A tryptophan on a short helix is the landmark of this site on a response regulatory domain-containing protein from Candidatus Firestonebacteria. Beside it lie a strand and neighboring helices, against which a nanobody lays its long CDR3 loop. All structures and binding effects here are computed, not measured, and may be mistaken.

Target sequence: MKTILVVDDEENIRQLYSEAFKEEGYNVLLAATGTEGLEMASKNTVDLIILDIRLPDIDGLSVLEKLSRDNKKEVPPVILNSAYSGYENNSNVWLAEKYLIKSGDLEELKNTVKKIVERK

Starting nanobody: QVQLVESGGGSVQAGGSLRLSCAASGNTSILSSMGWFRQGPGKEREGVASINTASGRTYYTDSVKGRFTISQDNAKNTIYLQMNSLKPEDTAMYFCAGLRWILEGNYIVVFPFYWGRGTQVTVSS

A model of the two together, with the target as the first chain:
């Protein structure tokens, strides 16, 4: 059984994704903050993270950088879940030229998660 | 696996220049971007400059724009950071990083970074 960690500060989004991915047969972990997300990723075997860039304590790009600081640590793939294009902040200058996430397009998200989790 | 090895660090006086190199080896074709991070005394690690390895498009943090230039030699799987007009606040451990990301439908999927061991740059006033 694959485990998905959802890091999003909106309760409605966390519940929506939890229900949707549990129905697809995933184990789902939820975090409301970037710090909570980092703790859960360190304490659990997580196969994929869905990460909101806008979080109340630290931005999601900083979460991504902190997850990635050690080449030897097994860190799962991360789907960036944001509606903003061209978002750039603080020290994470090197992410793609754009990132676009369709707000509310749950079917595309489910398909993307399946594709990434099932890859070898 | 991908391995990143930095070189070219050292000590210089303010106003001086240094050129850092980072050679990638192993399965380097998976790297979508390469770049430089730095960590100064008592500070968190911050991004400095990056380059998209396919397009050659570059990005810089504001504090180094106009002074630092990132470039690549794809035949050698190597990137460079030319650092001019150095200031004491540029003193830091400089880390090479490699990043794999893909566009899957409308989503960006990011995989774990690859990190070098770092090379020290010290700028004295």
């Amino acid at each position: 059984m694959k485990t998905i960690l959802v890091v999003d500060d909106e309760e409605n989004i966390r519940q929506l994704y939890s229900e949707a991915f549990k129905e697809e047969g995933y184990n789902v972990l939820l975090a409301a903050t970037g710090t909570e997300g980092l703790e859960m990723a360190s304490k659990n075997t997580v196969d994929l993270i869905i990460l909101d860039i806008r979080l109340p304590d630290i931005d999601g790009l900083s979460v991504l950088e902190k997850l990635s600081r050690d080449n030897k640590k097994e860190v799962p793939p991360v789907i960036l879940n944001s509606a903003y294009s061209g978002y750039e902040n603080n020290s994470n200058v090197w992410l793609a030229e754009k990132y676009l996430i369709k707000s509310g397009d749950l079917e595309e998200l489910k398909n993307t998660v399946k594709k990434i989790v099932e890859r070898k | 696996q991908v391995q990143l090895v930095e070189s070219g660090g050292g000590s210089v006086q303010a106003g001086g220049s240094l050129r850092l190199s980072c050679a990638a080896s192993g399965n380097t074709s998976i790297l979508s971007s390469m770049g430089w991070f730095r960590q100064g005394p008592g500070k968190e690690r911050e991004g400095v400059a990056s380059i998209n390895t396919a397009s050659g498009r570059t990005y810089y943090t504001d504090s180094v724009k106009g002074r630092f230039t990132i470039s690549q030699d794809n035949a050698k799987n190597t990137i460079y950071l030319q650092m001019n007009s150095l200031k004491p606040e540029d003193t830091a451990m400089y880390f090479c990083a490699g990043l794999r990301w893909i566009l899957e439908g409308n989503y960006i999927v990011v995989f774990p970074f690859y990190w070098g061991r770092g090379t020290q740059v010290t700028v004295s006033s």

Numbering runs sequentially along each chain, without an antibody scheme. The tryptophan is target W94, initially surrounded by binder S33, F37, S50, A97, L99 and F113. Binder I108 and V110 pair their backbones with target L80 and V78, like an added strand. Each step mutates the working design, the best binder so far.

## Step 1: Y107→F

Binder Y107, in CDR3, rests against target I79, E108, L109 and T112. Predicted binding after Y107→F is on par with that of the working design. Phenylalanine keeps the same neighbors, suggesting that the hydroxyl adds little. The tyrosine stays.

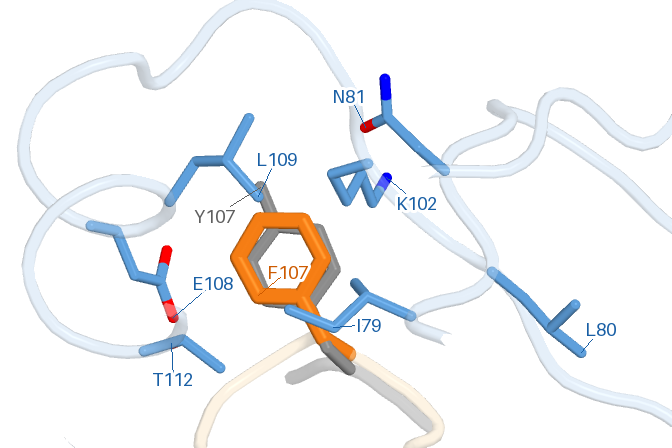
Y107→F near target I79, E108, L109 and T112, with the old side chain gray, the new one orange and target residues blue. In every panel, a dashed line is a polar contact in that particular model; the text goes by what most predictions agree on, which may be fewer bonds.

## Step 2: R100→Y/V109→H

In CDR3, R100 sits near the like-charged target R119, and V109 touches target I116. The computed binding call for R100→Y/V109→H is a large loss. The variant has no reliable placement on the target. Polar histidine may suit a greasy contact poorly, but either mutation could be responsible, and both are dropped.

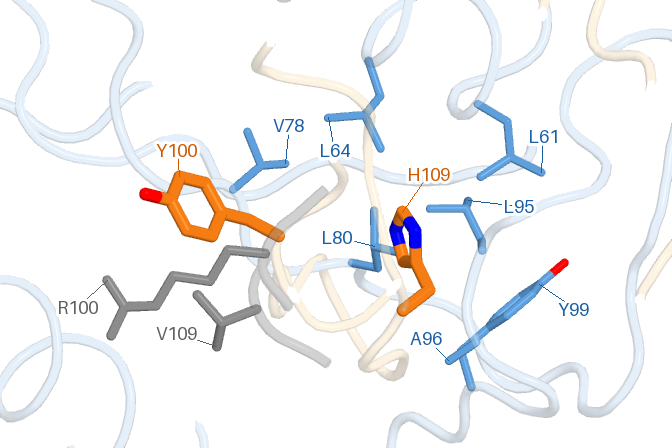
R100→Y/V109→H laid onto the earlier pose, with target L61, L64, V78, L80 and Y99.

## Step 3: G98→F/Y114→E

G98 in CDR3 only grazes target W94, while Y114 has no lasting target contact. Modeling suggests that the binder retains its affinity upon G98→F/Y114→E. Neither new side chain engages the target steadily, which may be why such drastic changes matter so little. Neither is kept.

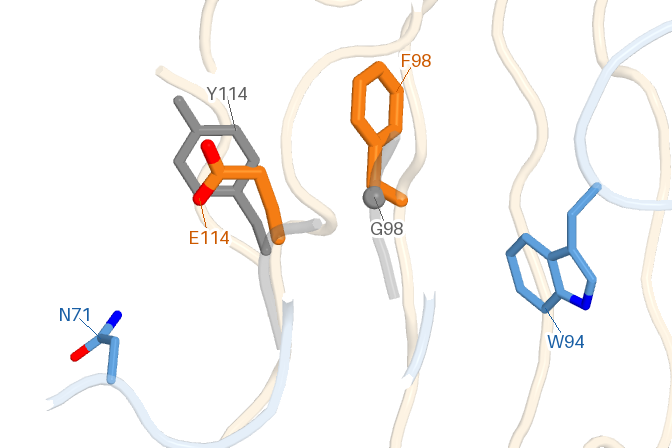
G98→F/Y114→E with target N71 and W94.

## Step 4: G35→Y/N106→S

G35, in CDR1, brushes target W94. N106, in CDR3, lies against target K102 and E108, hydrogen bonding to E108 through backbone and side chain. Carrying G35→Y/N106→S, the binder is predicted to be stronger than the working design.

Y35 reaches target L61 and hydrogen bonds to the backbone of W94, while S106 preserves the bonds to E108 with less bulk. Binder F37, A97 and L99 leave the tryptophan, and framework R45 gains a salt bridge to target E65. The tyrosine plausibly fills space that glycine left empty, though the credit cannot be divided. Both mutations enter the working design.

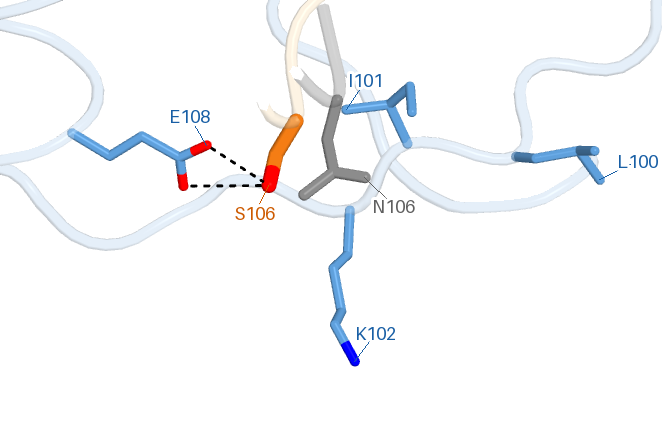
N106→S beside target L100, I101, K102 and E108.

## Step 5: F111→T

F111 in CDR3 leans on target P77 and R119. After F111→T, binding is predicted to be worse than that of the working design. Threonine holds no steady contact, probably because it is too short to cover the surface the ring did. F111 stays.

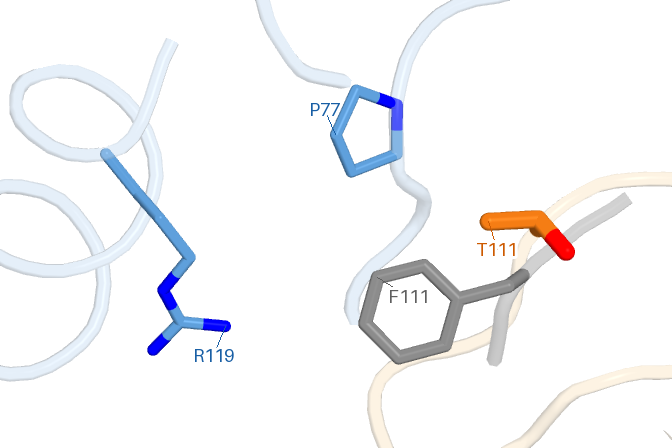
F111→T opposite target P77 and R119.

## Step 6: I108→S/V109→Y

I108 pairs with the backbone of target L80 and nestles among L80, Y99 and I101. Next along CDR3, V109 contacts target I116. The prediction for I108→S/V109→Y is a large loss of binding.

S108 hydrogen bonds to the backbone of target Y99 but gives up both the strand pairing and the hydrophobic packing. Y109 spreads over target P77, I79 and I116 and hydrogen bonds to R119. These additions may not repay the disrupted strand, or the ring may itself cause the disruption. Both mutations are discarded.

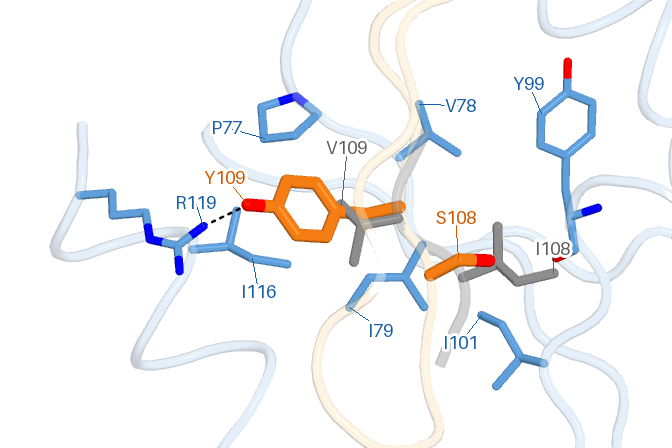
I108→S/V109→Y among target P77, I79, Y99, I101, I116 and R119.

## Step 7: Y59→R/V109→M

Y59 in CDR2 touches target A96, and V109 sits against target I116. Modeling indicates that the binder loses much of its affinity upon Y59→R/V109→M, and no dependable pose emerges. Compact, β-branched valine favors strand geometry, which might explain why each variant replacing it suffers, but it is never changed alone. The pair is set aside.

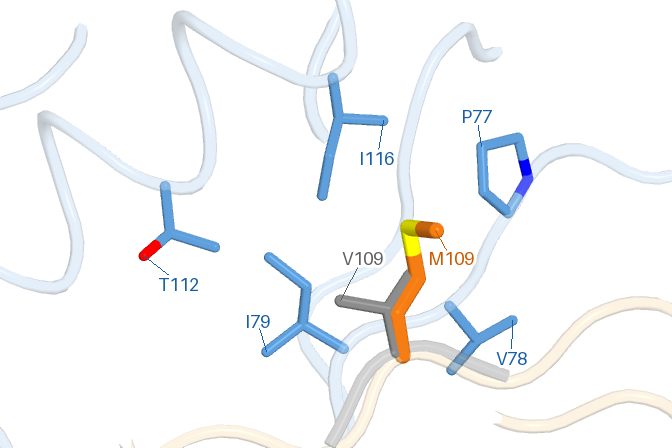
V109→M near target P77, V78, I79, T112 and I116.

## Step 8: S106→R/F113→L

S106 hydrogen bonds to target E108, while F113, late in CDR3, covers target L61, L64 and E65. With S106→R/F113→L, the binder is expected to be far weaker than the working design. Its position on the target is uncertain, so contacts cannot tell us whether the bulky arginine or the missing ring is to blame. Neither mutation is kept.

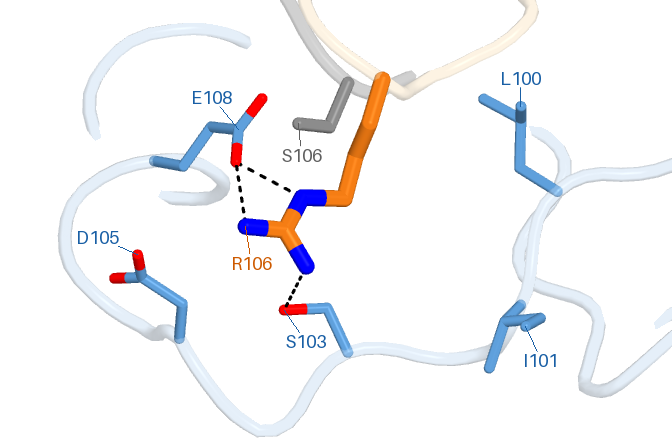
S106→R near target L100, I101, S103, D105 and E108.

## Step 9: S33→N

S33 in CDR1 now makes only glancing contact with target L95. Computed binding after S33→N is worse than that of the working design. Asparagine finds no stable partner, and the contacts do little to explain the decline. Serine remains.

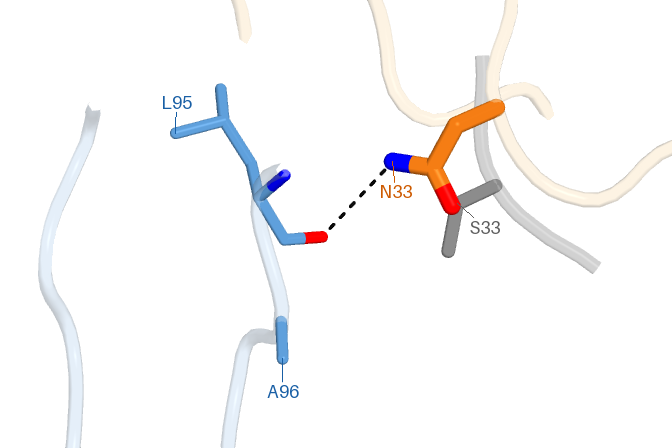
S33→N beside target L95 and A96.

## Step 10: F111→D

The ring of F111 lies against target P77 and R119. The modeled call for F111→D is a large loss of binding. Aspartate scarcely reaches P77 and forms no salt bridge with R119. A nearby opposite charge seems to be no substitute for broad packing, and the mutation is dropped.

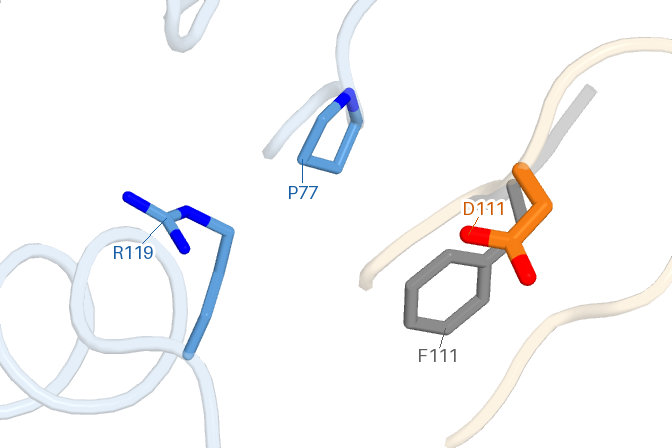
F111→D opposite target P77 and R119.

## Step 11: F111→L

The same contact with target P77 and R119 is now given a nonpolar, nonaromatic side chain. Modeling suggests that the binder loses a great deal of affinity upon F111→L, with no trustworthy pose. Together with threonine and aspartate, this implies that the flat ring matters beyond hydrophobicity. F111 is retained.

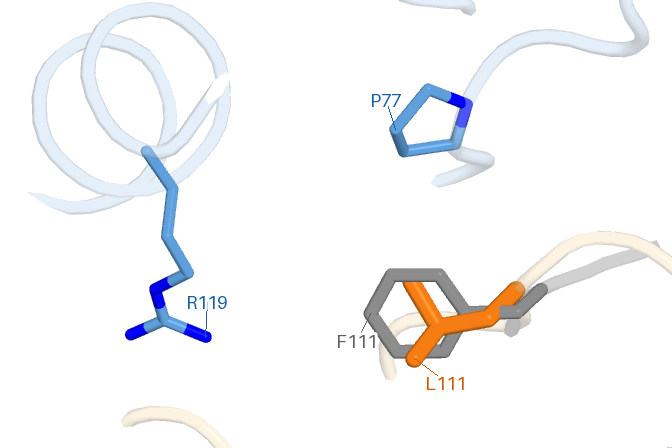
F111→L with target P77 and R119.

## Step 12: S55→N/Y107→Q

S55 in CDR2 hydrogen bonds to target E97, and Y107 fits among target I79, E108, L109 and T112. Carrying S55→N/Y107→Q, the binder is predicted to be weaker than the working design.

N55 loses the bond to E97. Q107 still touches I79 and E108 and hydrogen bonds to T112, but no longer packs against L109. Since phenylalanine is tolerated here, the ring may be what counts, although N55 could also be costly. Both are left behind.

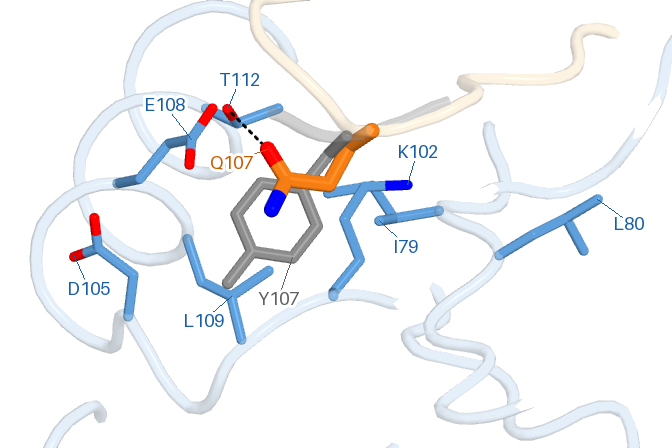
Y107→Q among target I79, L80, E108, L109 and T112.

## Step 13: S106→D

S106 bonds to target E108 through both its hydroxyl and its backbone. Predicted binding after S106→D falls below that of the working design. Aspartate keeps the backbone bond and gains a salt bridge to target K102, but brings a negative charge up to E108. Repulsion and the lost side-chain bond probably outweigh the new bridge, so serine stays.

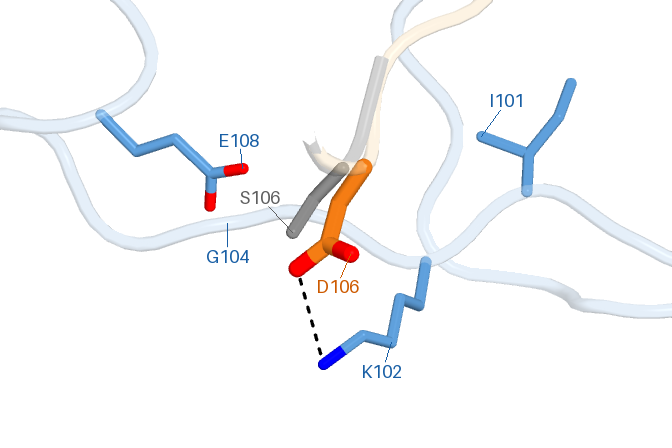
S106→D near target I101, K102, G104 and E108.

## Step 14: S106→P/F111→L

S106 holds target E108, and F111 covers target P77 and R119. The computed call for S106→P/F111→L is a large loss, without a credible pose. Proline lacks both a hydroxyl and a backbone NH to offer the glutamate. However, F111→L alone fares similarly, so the cost of proline is unknown. The pair is discarded.

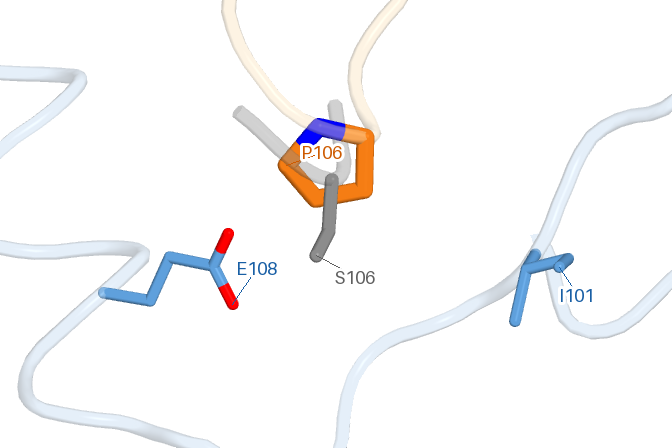
S106→P beside target I101 and E108.

## Step 15: V110→F/F111→L

V110 pairs with the backbone of target V78 and packs against L64 and L80, while F111 meets target P77 and R119. Modeling suggests that the binder loses affinity upon V110→F/F111→L.

F110 keeps valine's contacts and extends to target W94, and L111 touches P77 and R119. The pose shifts, and framework F37 and R45 lose their contacts with target E65. The decline is milder than with F111→L alone, so F110 may partly compensate, but the working design is unchanged.

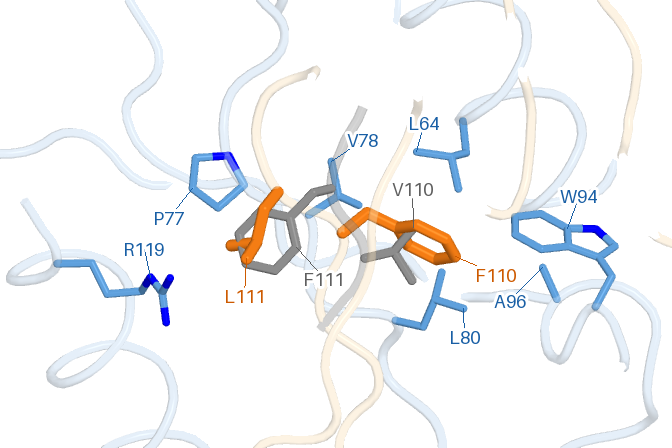
V110→F/F111→L with target L64, P77, V78, L80, W94 and R119.

## Step 16: S106→L

Here the hydroxyl of S106, bonded to target E108, gives way to a hydrocarbon. Carrying S106→L, the binder is expected to be weaker than the working design. Leucine packs against target L100 and E108 and keeps the backbone bond. Like aspartate, it loses the side-chain bond, which suggests that a neutral donor is valuable here. S106 stays.

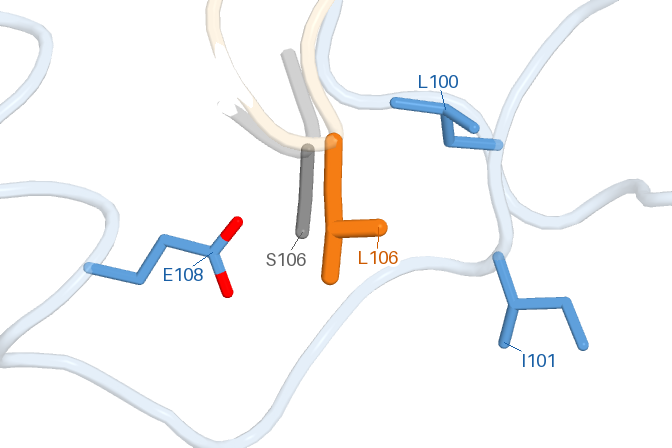
S106→L near target L100, I101 and E108.

## Step 17: P112→R

P112 in CDR3 rests on V75, in a target loop. Predicted binding after P112→R is far better than that of the working design.

Arginine packs against target S68 and N71 and hydrogen bonds to the backbones of S68, D70 and K73, where a helix runs out into the loop. Helix ends expose carbonyl oxygens, and the positively charged guanidinium likely caps them. Binder F113 also gains a backbone bond to S68, while R45 loses its salt bridge to target E65. R112 joins the working design.

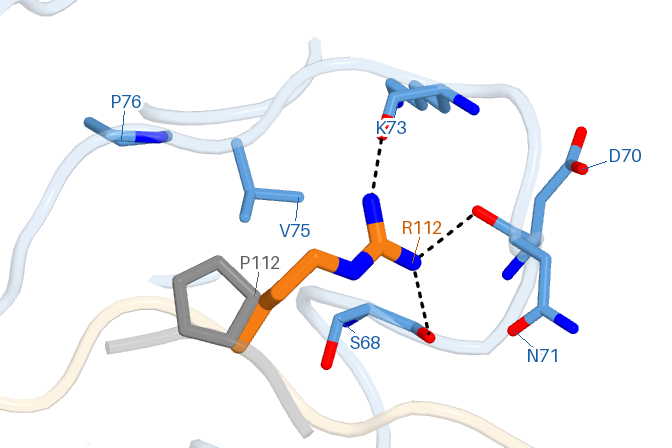
P112→R with target S68, D70, N71, K73 and V75.

## Step 18: R112→K

R112 bridges the backbones of target S68, D70 and K73. The modeled binding call for R112→K is a loss. Lysine keeps the charge but only skims S68, and the hydrogen bonds vanish. Arginine's reach and planar spread of donors therefore appear to matter more than charge alone, and it stays.

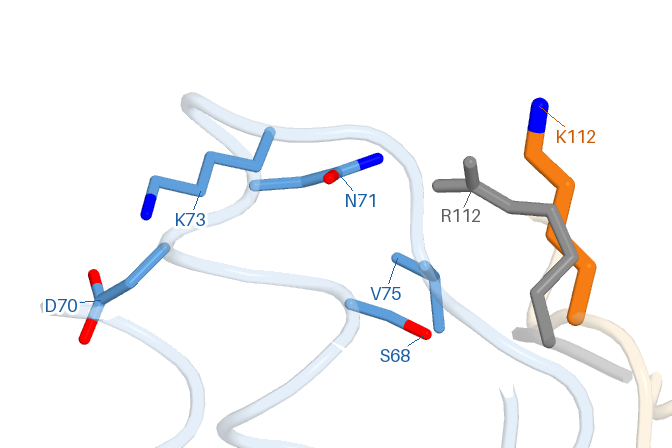
R112→K near target S68, D70, N71, K73 and V75.

## What the target wants

The best design carries G35→Y/N106→S/P112→R and is predicted to bind far better than the starting nanobody.

Final sequence: QVQLVESGGGSVQAGGSLRLSCAASGNTSILSSMYWFRQGPGKEREGVASINTASGRTYYTDSVKGRFTISQDNAKNTIYLQMNSLKPEDTAMYFCAGLRWILEGSYIVVFRFYWGRGTQVTVSS

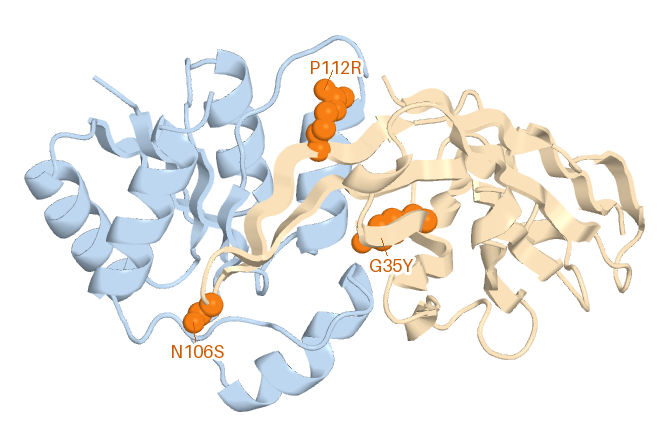
The final complex, with the target pale blue, the binder pale orange and side chains that differ from the start as orange spheres.

The predictions favor an interface centered on CDR3, with I108 and V110 paired along the target strand at L80 and V78 and a compact V109 between them. Around this core, they favor an aromatic ring at binder position 107 against target I79 and L109, phenylalanine at 111 over target P77, and a small neutral donor at 106 for target E108. The clearest single gain is arginine at 112, bonding to the target backbone from S68 to K73. Binder Y35 and F113 cover target L61 beside the landmark tryptophan, though neither is tested alone.

The predictions argue against nonaromatic residues at 111, aspartate or leucine at 106, lysine in place of R112, and asparagine at 33. Replacing I108 or V109 also looks risky, although that evidence comes only from paired mutations.